The target is an FCP1 homology domain-containing protein from Ignavibacteriota.

Target sequence: MKILLDIDDTALITKDRGKTWSEHPLLRALINQYDVVLYSGNPEIAKYHKEWKTKGYIPKGSDYLPKAEVLIDNDSDLWKETVEVKKCYKSIDSFLKSTRKQK

Starting minibinder: SLRIFLLRLQRALMQLFLEGRLTEEGVIELVRDFFKENGLPERLGEVVDEKIRRSEDFKEKLALFEKFGVPPPYGVFKPVVRAAYDILKRN

In silico complex, binder last:
Amino acid sequence: MKILLDIDDTALITKDRGKTWSEHPLLRALINQYDVVLYSGNPEIAKYHKEWKTKGYIPKGSDYLPKAEVLIDNDSDLWKETVEVKKCYKSIDSFLKSTRKQK
Amino acid sequence: SLRIFLLRLQRALMQLFLEGRLTEEGVIELVRDFFKENGLPERLGEVVDEKIRRSEDFKEKLALFEKFGVPPPYGVFKPVVRAAYDILKRN
Repeated sequence: MKILLDIDDTALITKDRGKTWSEHPLLRALINQYDVVLYSGNPEIAKYHKEWKTKGYIPKGSDYLPKAEVLIDNDSDLWKETVEVKKCYKSIDSFLKSTRKQK
Repeated sequence: SLRIFLLRLQRALMQLFLEGRLTEEGVIELVRDFFKENGLPERLGEVVDEKIRRSEDFKEKLALFEKFGVPPPYGVFKPVVRAAYDILKRN
């Protein structure tokens, strides 16, 4: 399963309105279980791709049309317009919770 | 298309930042000009600009960015792109 994953407020979370960022606690589990491609406007997207060993990365604003099964993005109601996906989730938590209910 | 509009707006905001013009006035001017340049009603650009001027999220993020360099510029872009999207989807 291929997943498009946003960085800011999705893979990285903040409790101080962007002063500091930490990895979502389930980020590494998501990347290890699924084919994750970063889809973000974060200018350090290539750095995170290398650090997290994702399958690839696509900057928001490129002319490339991303295609996947899932988009995980806290603004997915907006960014779904720029991708071709079957389903959207606003968080890693809500996506992983949905996979447990498929049992 | 909405896809092309959102992608172009994201790129325009990045260019505004790179030019050292990521300010409230710079964003307001950018949105107005962007609607005109993309063949959209200028009145919708004015509605988006009013929404940005009233946005506490935008004001707070921009103030933190100007004072401390955080959030990074893409954090300031989010409320702008949201405002434009919300107005366009209604029209």

Every structure and outcome here is a computed view of the interface, and none is a laboratory measurement.

## Candidate 1

The starting design is our first incumbent. Its Arg3, Arg11 and Tyr85 hydrogen-bond to the target's backbone at Asp63, Gly61 and Asp77, respectively. Does mutating arginine 3 to lysine, arginine 11 to leucine and tyrosine 85 to leucine hurt binding?

Prediction: Yes, badly. No reliable bound arrangement emerges. Leucine side chains cannot form hydrogen bonds, which may contribute, but no single mutation can be blamed.

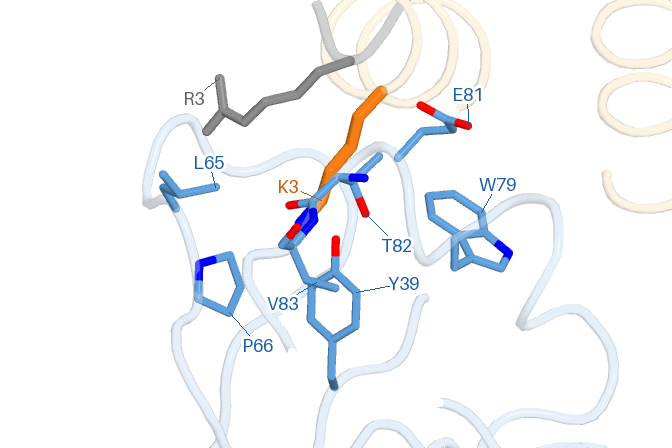
Arginine 3 to lysine, overlaid on the incumbent's pose, with the old side chain gray, the new one orange and target residues, including Leu65 and Thr82, blue. The close-ups each come from a single predicted structure, whose polar contacts are dashed; only those that persist from model to model count as bonds in the text.

## Candidate 2

Besides bonding to target Asp77, the binder's Tyr85, in helix 5, rests on target Leu78. Is tyrosine 85 to lysine deleterious to binding?

Prediction: Yes, severely. The binder's placement becomes uncertain. Despite the acidic neighbors, a flexible positive chain seems a poor substitute for the ring and its hydroxyl.

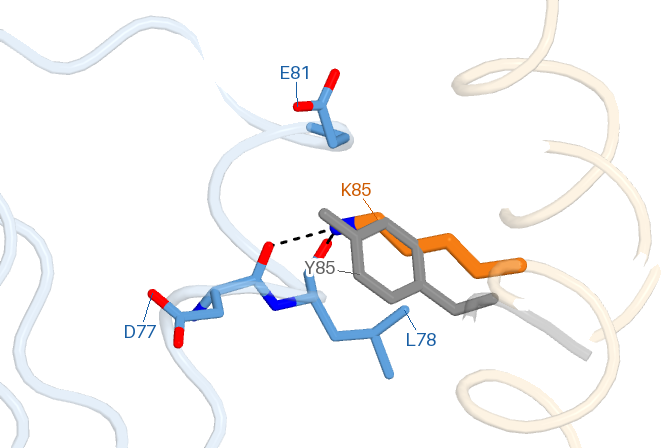
Tyrosine 85 to lysine, beside target Asp77, Leu78 and Glu81.

## Candidate 3

One turn away, binder Val81 also lies against target Leu78. True or false: valine 81 to tyrosine would cost some binding.

Prediction: True, and the loss is large. No dependable complex forms, perhaps because tyrosine is too bulky for the space valine fills.

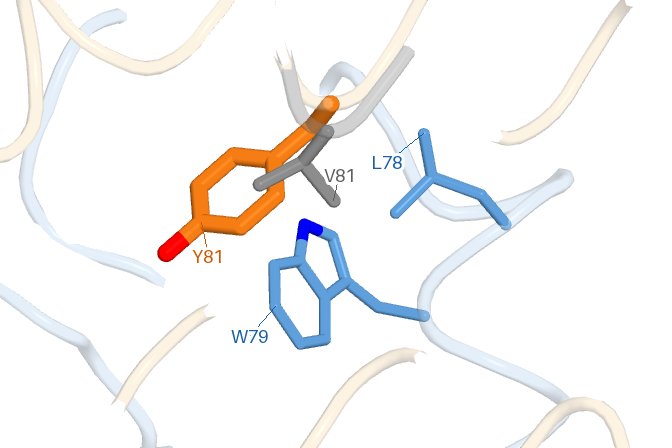
Valine 81 to tyrosine, with target Leu78 and Trp79.

## Candidate 4

Binder Leu2 touches target Glu81, while binder Leu64 grazes target Arg17 and Lys19. Binder Tyr74 meets target Asp8, Asn42 and Pro43, hydrogen-bonding to Asn42. Suppose we introduce leucine 2 to phenylalanine, leucine 64 to methionine and tyrosine 74 to phenylalanine. What happens to binding?

Prediction: It probably weakens a great deal. There is no trustworthy pose to inspect. The missing hydroxyl at position 74 may matter, but so may either companion mutation.

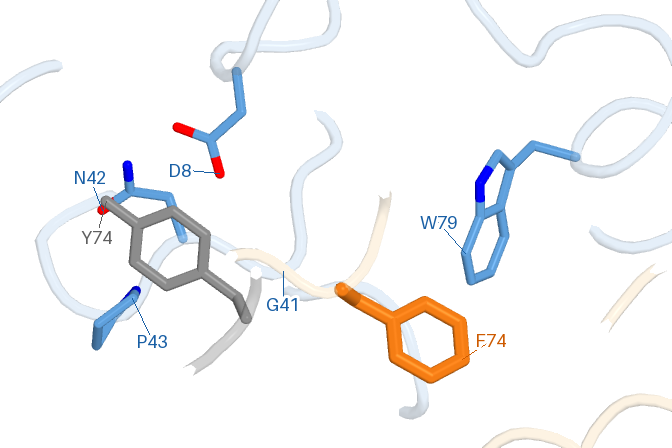
Tyrosine 74 to phenylalanine, near target Asp8, Asn42 and Pro43.

## Candidate 5

Binder Arg3, in helix 1, bonds to the backbone of target Asp63 and lies along target Leu65 and Thr82. May I ask whether arginine 3 to tyrosine reduces the binder's hold?

Prediction: Yes, greatly. The binder finds no convincing placement. With lysine also part of a losing candidate, arginine's reach and hydrogen-bond donors appear valuable here.

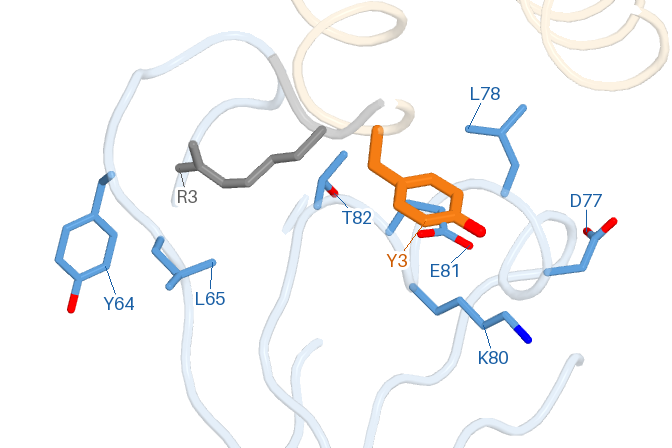
Arginine 3 to tyrosine, overlaid on the incumbent's pose near target Leu65, Glu81 and Thr82.

## Candidate 6

Binder Gln10 sits against target Lys60 and Trp79. Binder Leu2 meets target Glu81, and binder Leu64 skims target Arg17 and Lys19. Does combining leucine 2 to histidine, glutamine 10 to asparagine and leucine 64 to glutamate hurt binding?

Prediction: Yes, it hurts. The complex is too uncertain to show whether the shorter amide or either polar replacement for leucine is responsible.

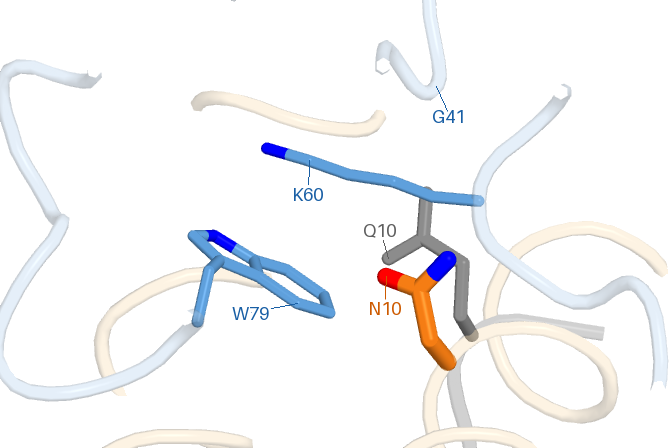
Glutamine 10 to asparagine, with target Gly41, Lys60 and Trp79.

## Candidate 7

Binder Tyr74, in helix 5, covers the target's loop residues Asp8, Asn42 and Pro43, with a hydrogen bond to Asn42. Is tyrosine 74 to glutamine deleterious to binding?

Prediction: No, it is highly advantageous, and this candidate becomes the incumbent. Gln74 gives up the hydrogen bond and nestles against target Asp8 and Gly41. Binder Met14, Pro72 and Lys78 gain packing against target Pro43, Trp21 and Asp8, respectively. A slimmer polar side chain may let the surrounding surface settle onto these loops.

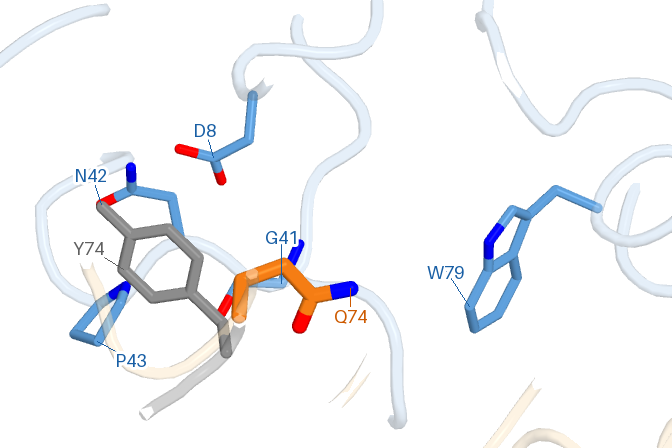
Tyrosine 74 to glutamine, among target Asp8, Gly41, Asn42 and Pro43.

## Candidate 8

Binder Lys36, in helix 2, has no lasting contact with the target. True or false: lysine 36 to arginine would cost some binding.

Prediction: False; binding is about the same, and the incumbent stays. Arginine makes no stable contact either, which probably explains the indifference.

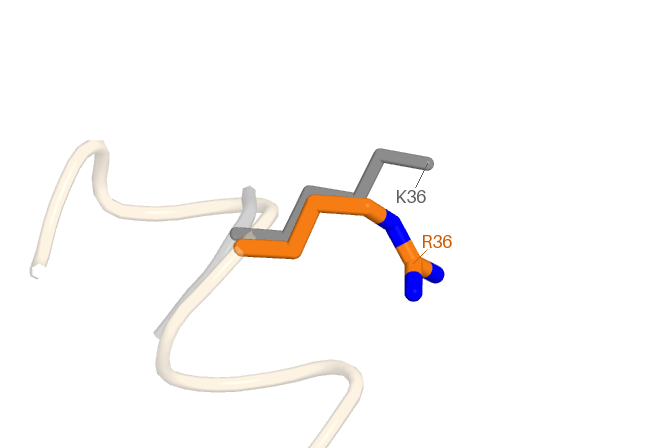
Lysine 36 to arginine, with no target residue close enough to draw.

## Candidate 9

Binder Phe17, in helix 1, only brushes target Pro43. Suppose we mutate phenylalanine 17 to alanine. What happens to binding?

Prediction: It probably weakens. Ala17 does not engage the target, and binder Pro72 loses contact with target Trp21. The ring may support neighboring parts of the interface more than its light touch suggests.

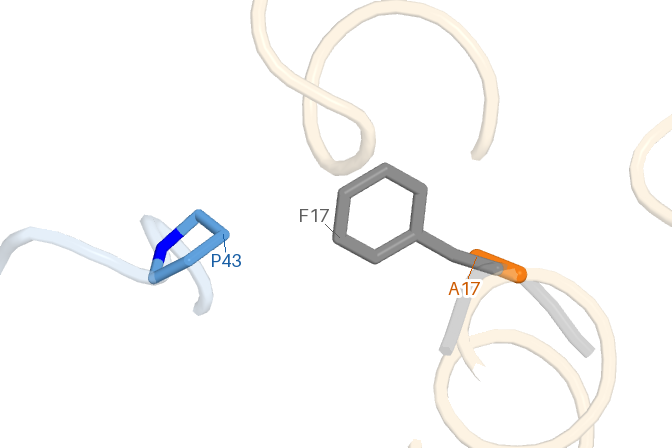
Phenylalanine 17 to alanine, beside target Pro43.

## Candidate 10

In helix 5, the incumbent's Lys78 forms salt bridges with target Asp6 and Asp9. It also hydrogen-bonds to target Asn74 and the backbone of target Asp8. Does lysine 78 to histidine loosen the hold?

Prediction: Yes, the hold is much reduced. His78 instead touches and hydrogen-bonds to target Asp75. Shorter and mostly uncharged, histidine seems unable to satisfy the acidic cluster that lysine reaches.

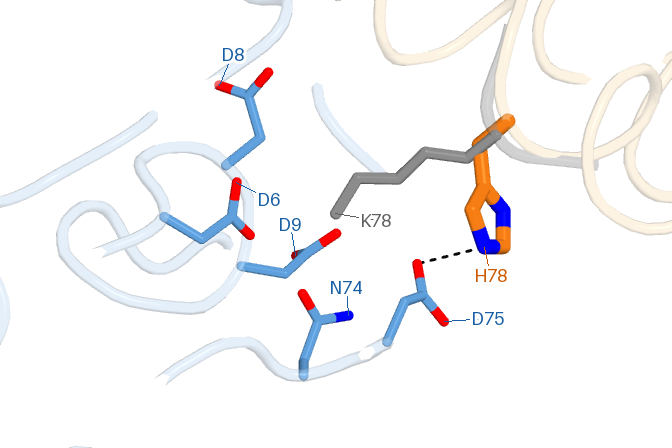
Lysine 78 to histidine, with target Asp6, Asp8, Asp9, Asn74 and Asp75.

## Candidate 11

The incumbent's Gln10, in helix 1, fits against target Lys60, Gly61 and Trp79. Does glutamine 10 to tryptophan hurt binding?

Prediction: Yes, sharply. Trp10 trades target Gly61 for Gly41. Binder Gln74 and Tyr85 gain contacts, but binder Met14 and Pro73 lose target Pro43, and binder Lys78 loses its packing against target Asp8. The large ring may shift how the binder sits, so new contacts need not mean a better fit.

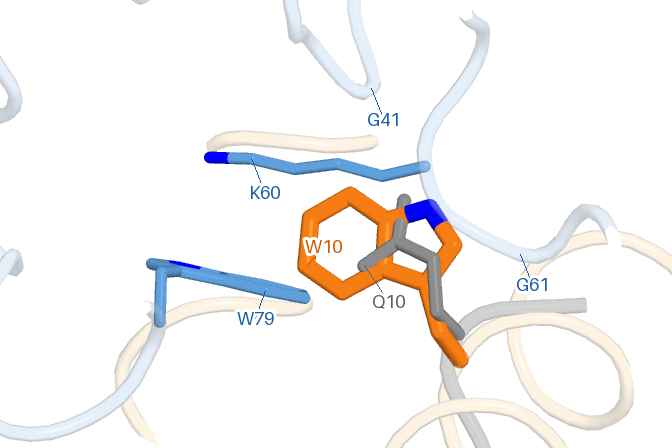
Glutamine 10 to tryptophan, among target Gly41, Lys60, Gly61 and Trp79.

## Candidate 12

Binder Gln15 also lies in helix 1, but makes no persistent target contact. Is glutamine 15 to serine deleterious to binding?

Prediction: No, it is essentially neutral, and it is not carried forward. Serine likewise stays clear of the target, so the interface presumably feels little difference.

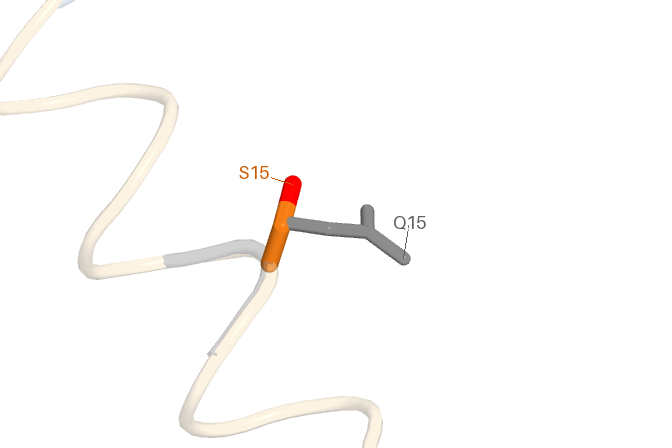
Glutamine 15 to serine, with no target residue near enough to show.

## Candidate 13

Binder Val70, in helix 5, leans on the target's loop residue Lys19. True or false: valine 70 to leucine would cost some binding.

Prediction: True, binding weakens. Leu70 leaves target Lys19 and only grazes Gly18. Both side chains are hydrophobic, so the difference probably lies in length and branching.

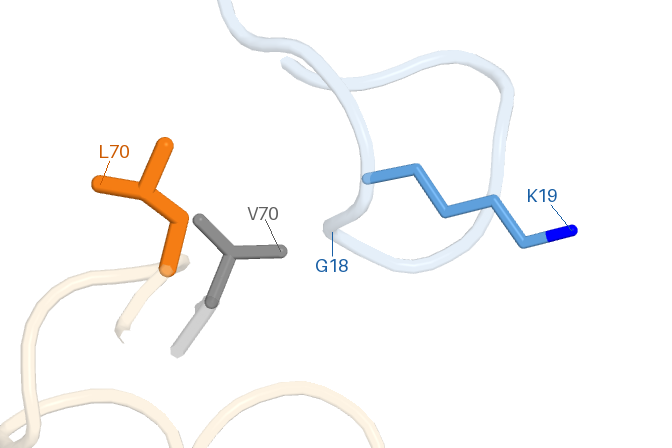
Valine 70 to leucine, beside target Gly18 and Lys19.

## Candidate 14

Next door, binder Pro71 rests against target Gly18 and Trp21. Suppose proline 71 to tryptophan is introduced. How does binding respond?

Prediction: It likely weakens. Trp71 keeps only target Trp21, which binder Pro72 now loses. Binder Leu64 and Gln74 pick up target Gly18 and Asn42, respectively, apparently without compensating. A compact proline may suit this spot better than a broad aromatic ring.

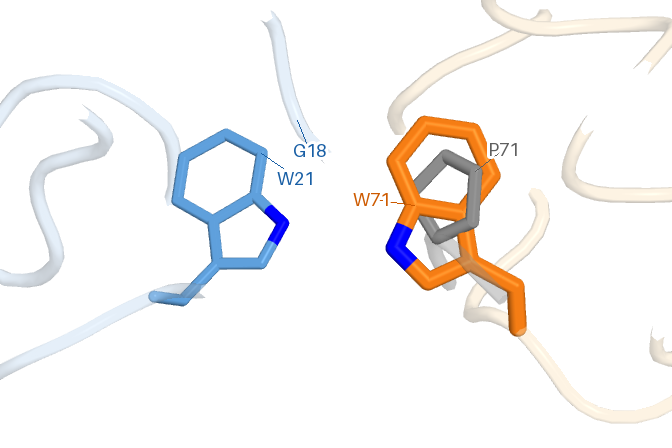
Proline 71 to tryptophan, near target Gly18 and Trp21, with the incumbent overlaid on the new pose.

## Candidate 15

Binder Phe5 has no regular target partner, binder Gln10 meets target Lys60, Gly61 and Trp79, and binder Pro71 meets target Gly18 and Trp21. Would you expect phenylalanine 5 to leucine, glutamine 10 to methionine and proline 71 to tyrosine together to reduce the hold?

Prediction: Yes, the hold is reduced. Leu5 stays out of contact, Met10 exchanges target Gly61 for Gly41, and Tyr71 moves to target Pro43. Binder Lys78 also loses packing against target Asp8. The departures from target Gly61 and Gly18 echo the tryptophan candidates, although neither is isolated here.

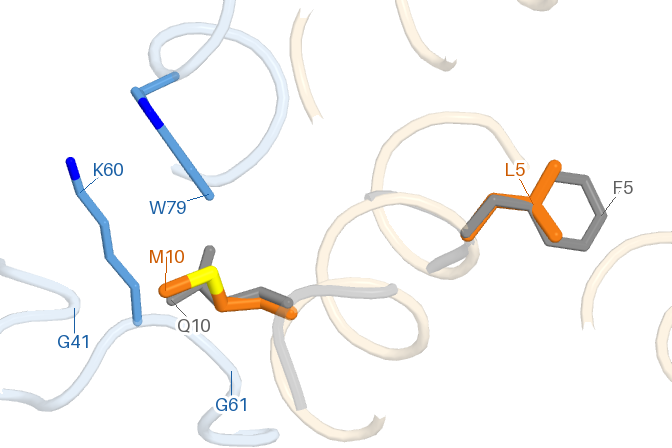
Glutamine 10 to methionine and phenylalanine 5 to leucine, with target Gly41, Lys60, Gly61 and Trp79.

## Candidate 16

Binder Leu7, in helix 1, touches target Gly61 and Thr82. In helix 5, binder Pro72 and Pro73 touch target Trp21 and Pro43, respectively. Does combining leucine 7 to isoleucine, proline 72 to arginine and proline 73 to alanine hurt binding?

Prediction: No, it helps greatly, and this candidate becomes the incumbent. Arg72 hydrogen-bonds to the backbone of target Gly18 and Lys19, while Ile7 keeps target Gly61 and Ala73 keeps target Pro43. Binder Leu64, Val70 and Gln74 gain target Gly18, Glu44 and Asn42, respectively, although binder Lys78 loses packing against target Asp8. Arginine may secure the target's loop, and removing two prolines may relax the binder's backbone, but the credit belongs to the set.

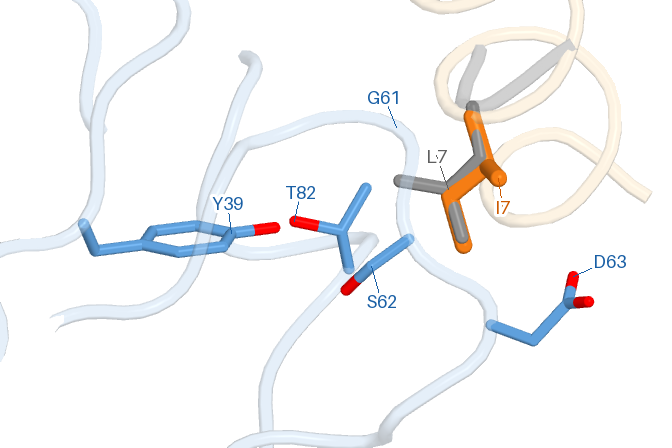
Leucine 7 to isoleucine, near target Gly61, Asp63 and Thr82.

## What the predictions favor

Candidate 16 is the best overall, with predicted binding far better than the start's. It carries leucine 7 to isoleucine, proline 72 to arginine, proline 73 to alanine and tyrosine 74 to glutamine.

Final sequence: SLRIFLIRLQRALMQLFLEGRLTEEGVIELVRDFFKENGLPERLGEVVDEKIRRSEDFKEKLALFEKFGVPRAQGVFKPVVRAAYDILKRN

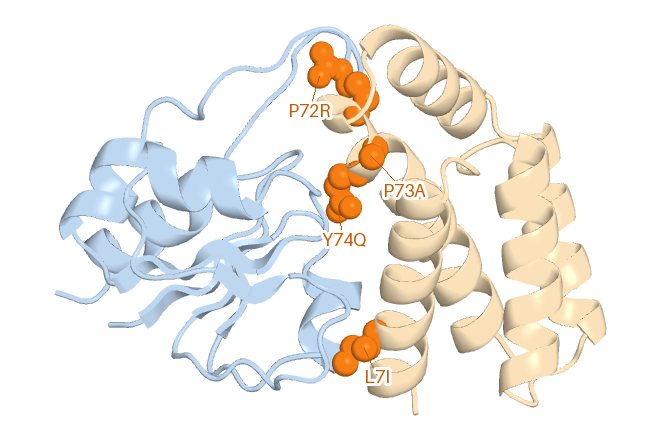
The final complex, with the target pale blue, the binder pale orange and side chains that differ from the start as orange spheres.

The predictions favor long, positive side chains that reach the target's acids and exposed loop backbone. Binder Lys78 engages target Asp8 and Asp9, and binder Arg3 bonds to target Asp63. Binder Arg11, Arg72 and Arg82 play similar roles at target Gly61, Gly18 and Asp75, respectively, though none is tested alone.

Around those anchors, fit appears to count for more than bulk. The favored binder has glutamines at 10 and 74, compact Val70 and Pro71, Phe17 beside target Pro43, and Val81 and Tyr85 against target Leu78. The predictions discourage introducing large aromatics at binder positions 3, 10, 71 and 81, stripping the rings from 17 and 85, or giving up the long, charged side chain at 78.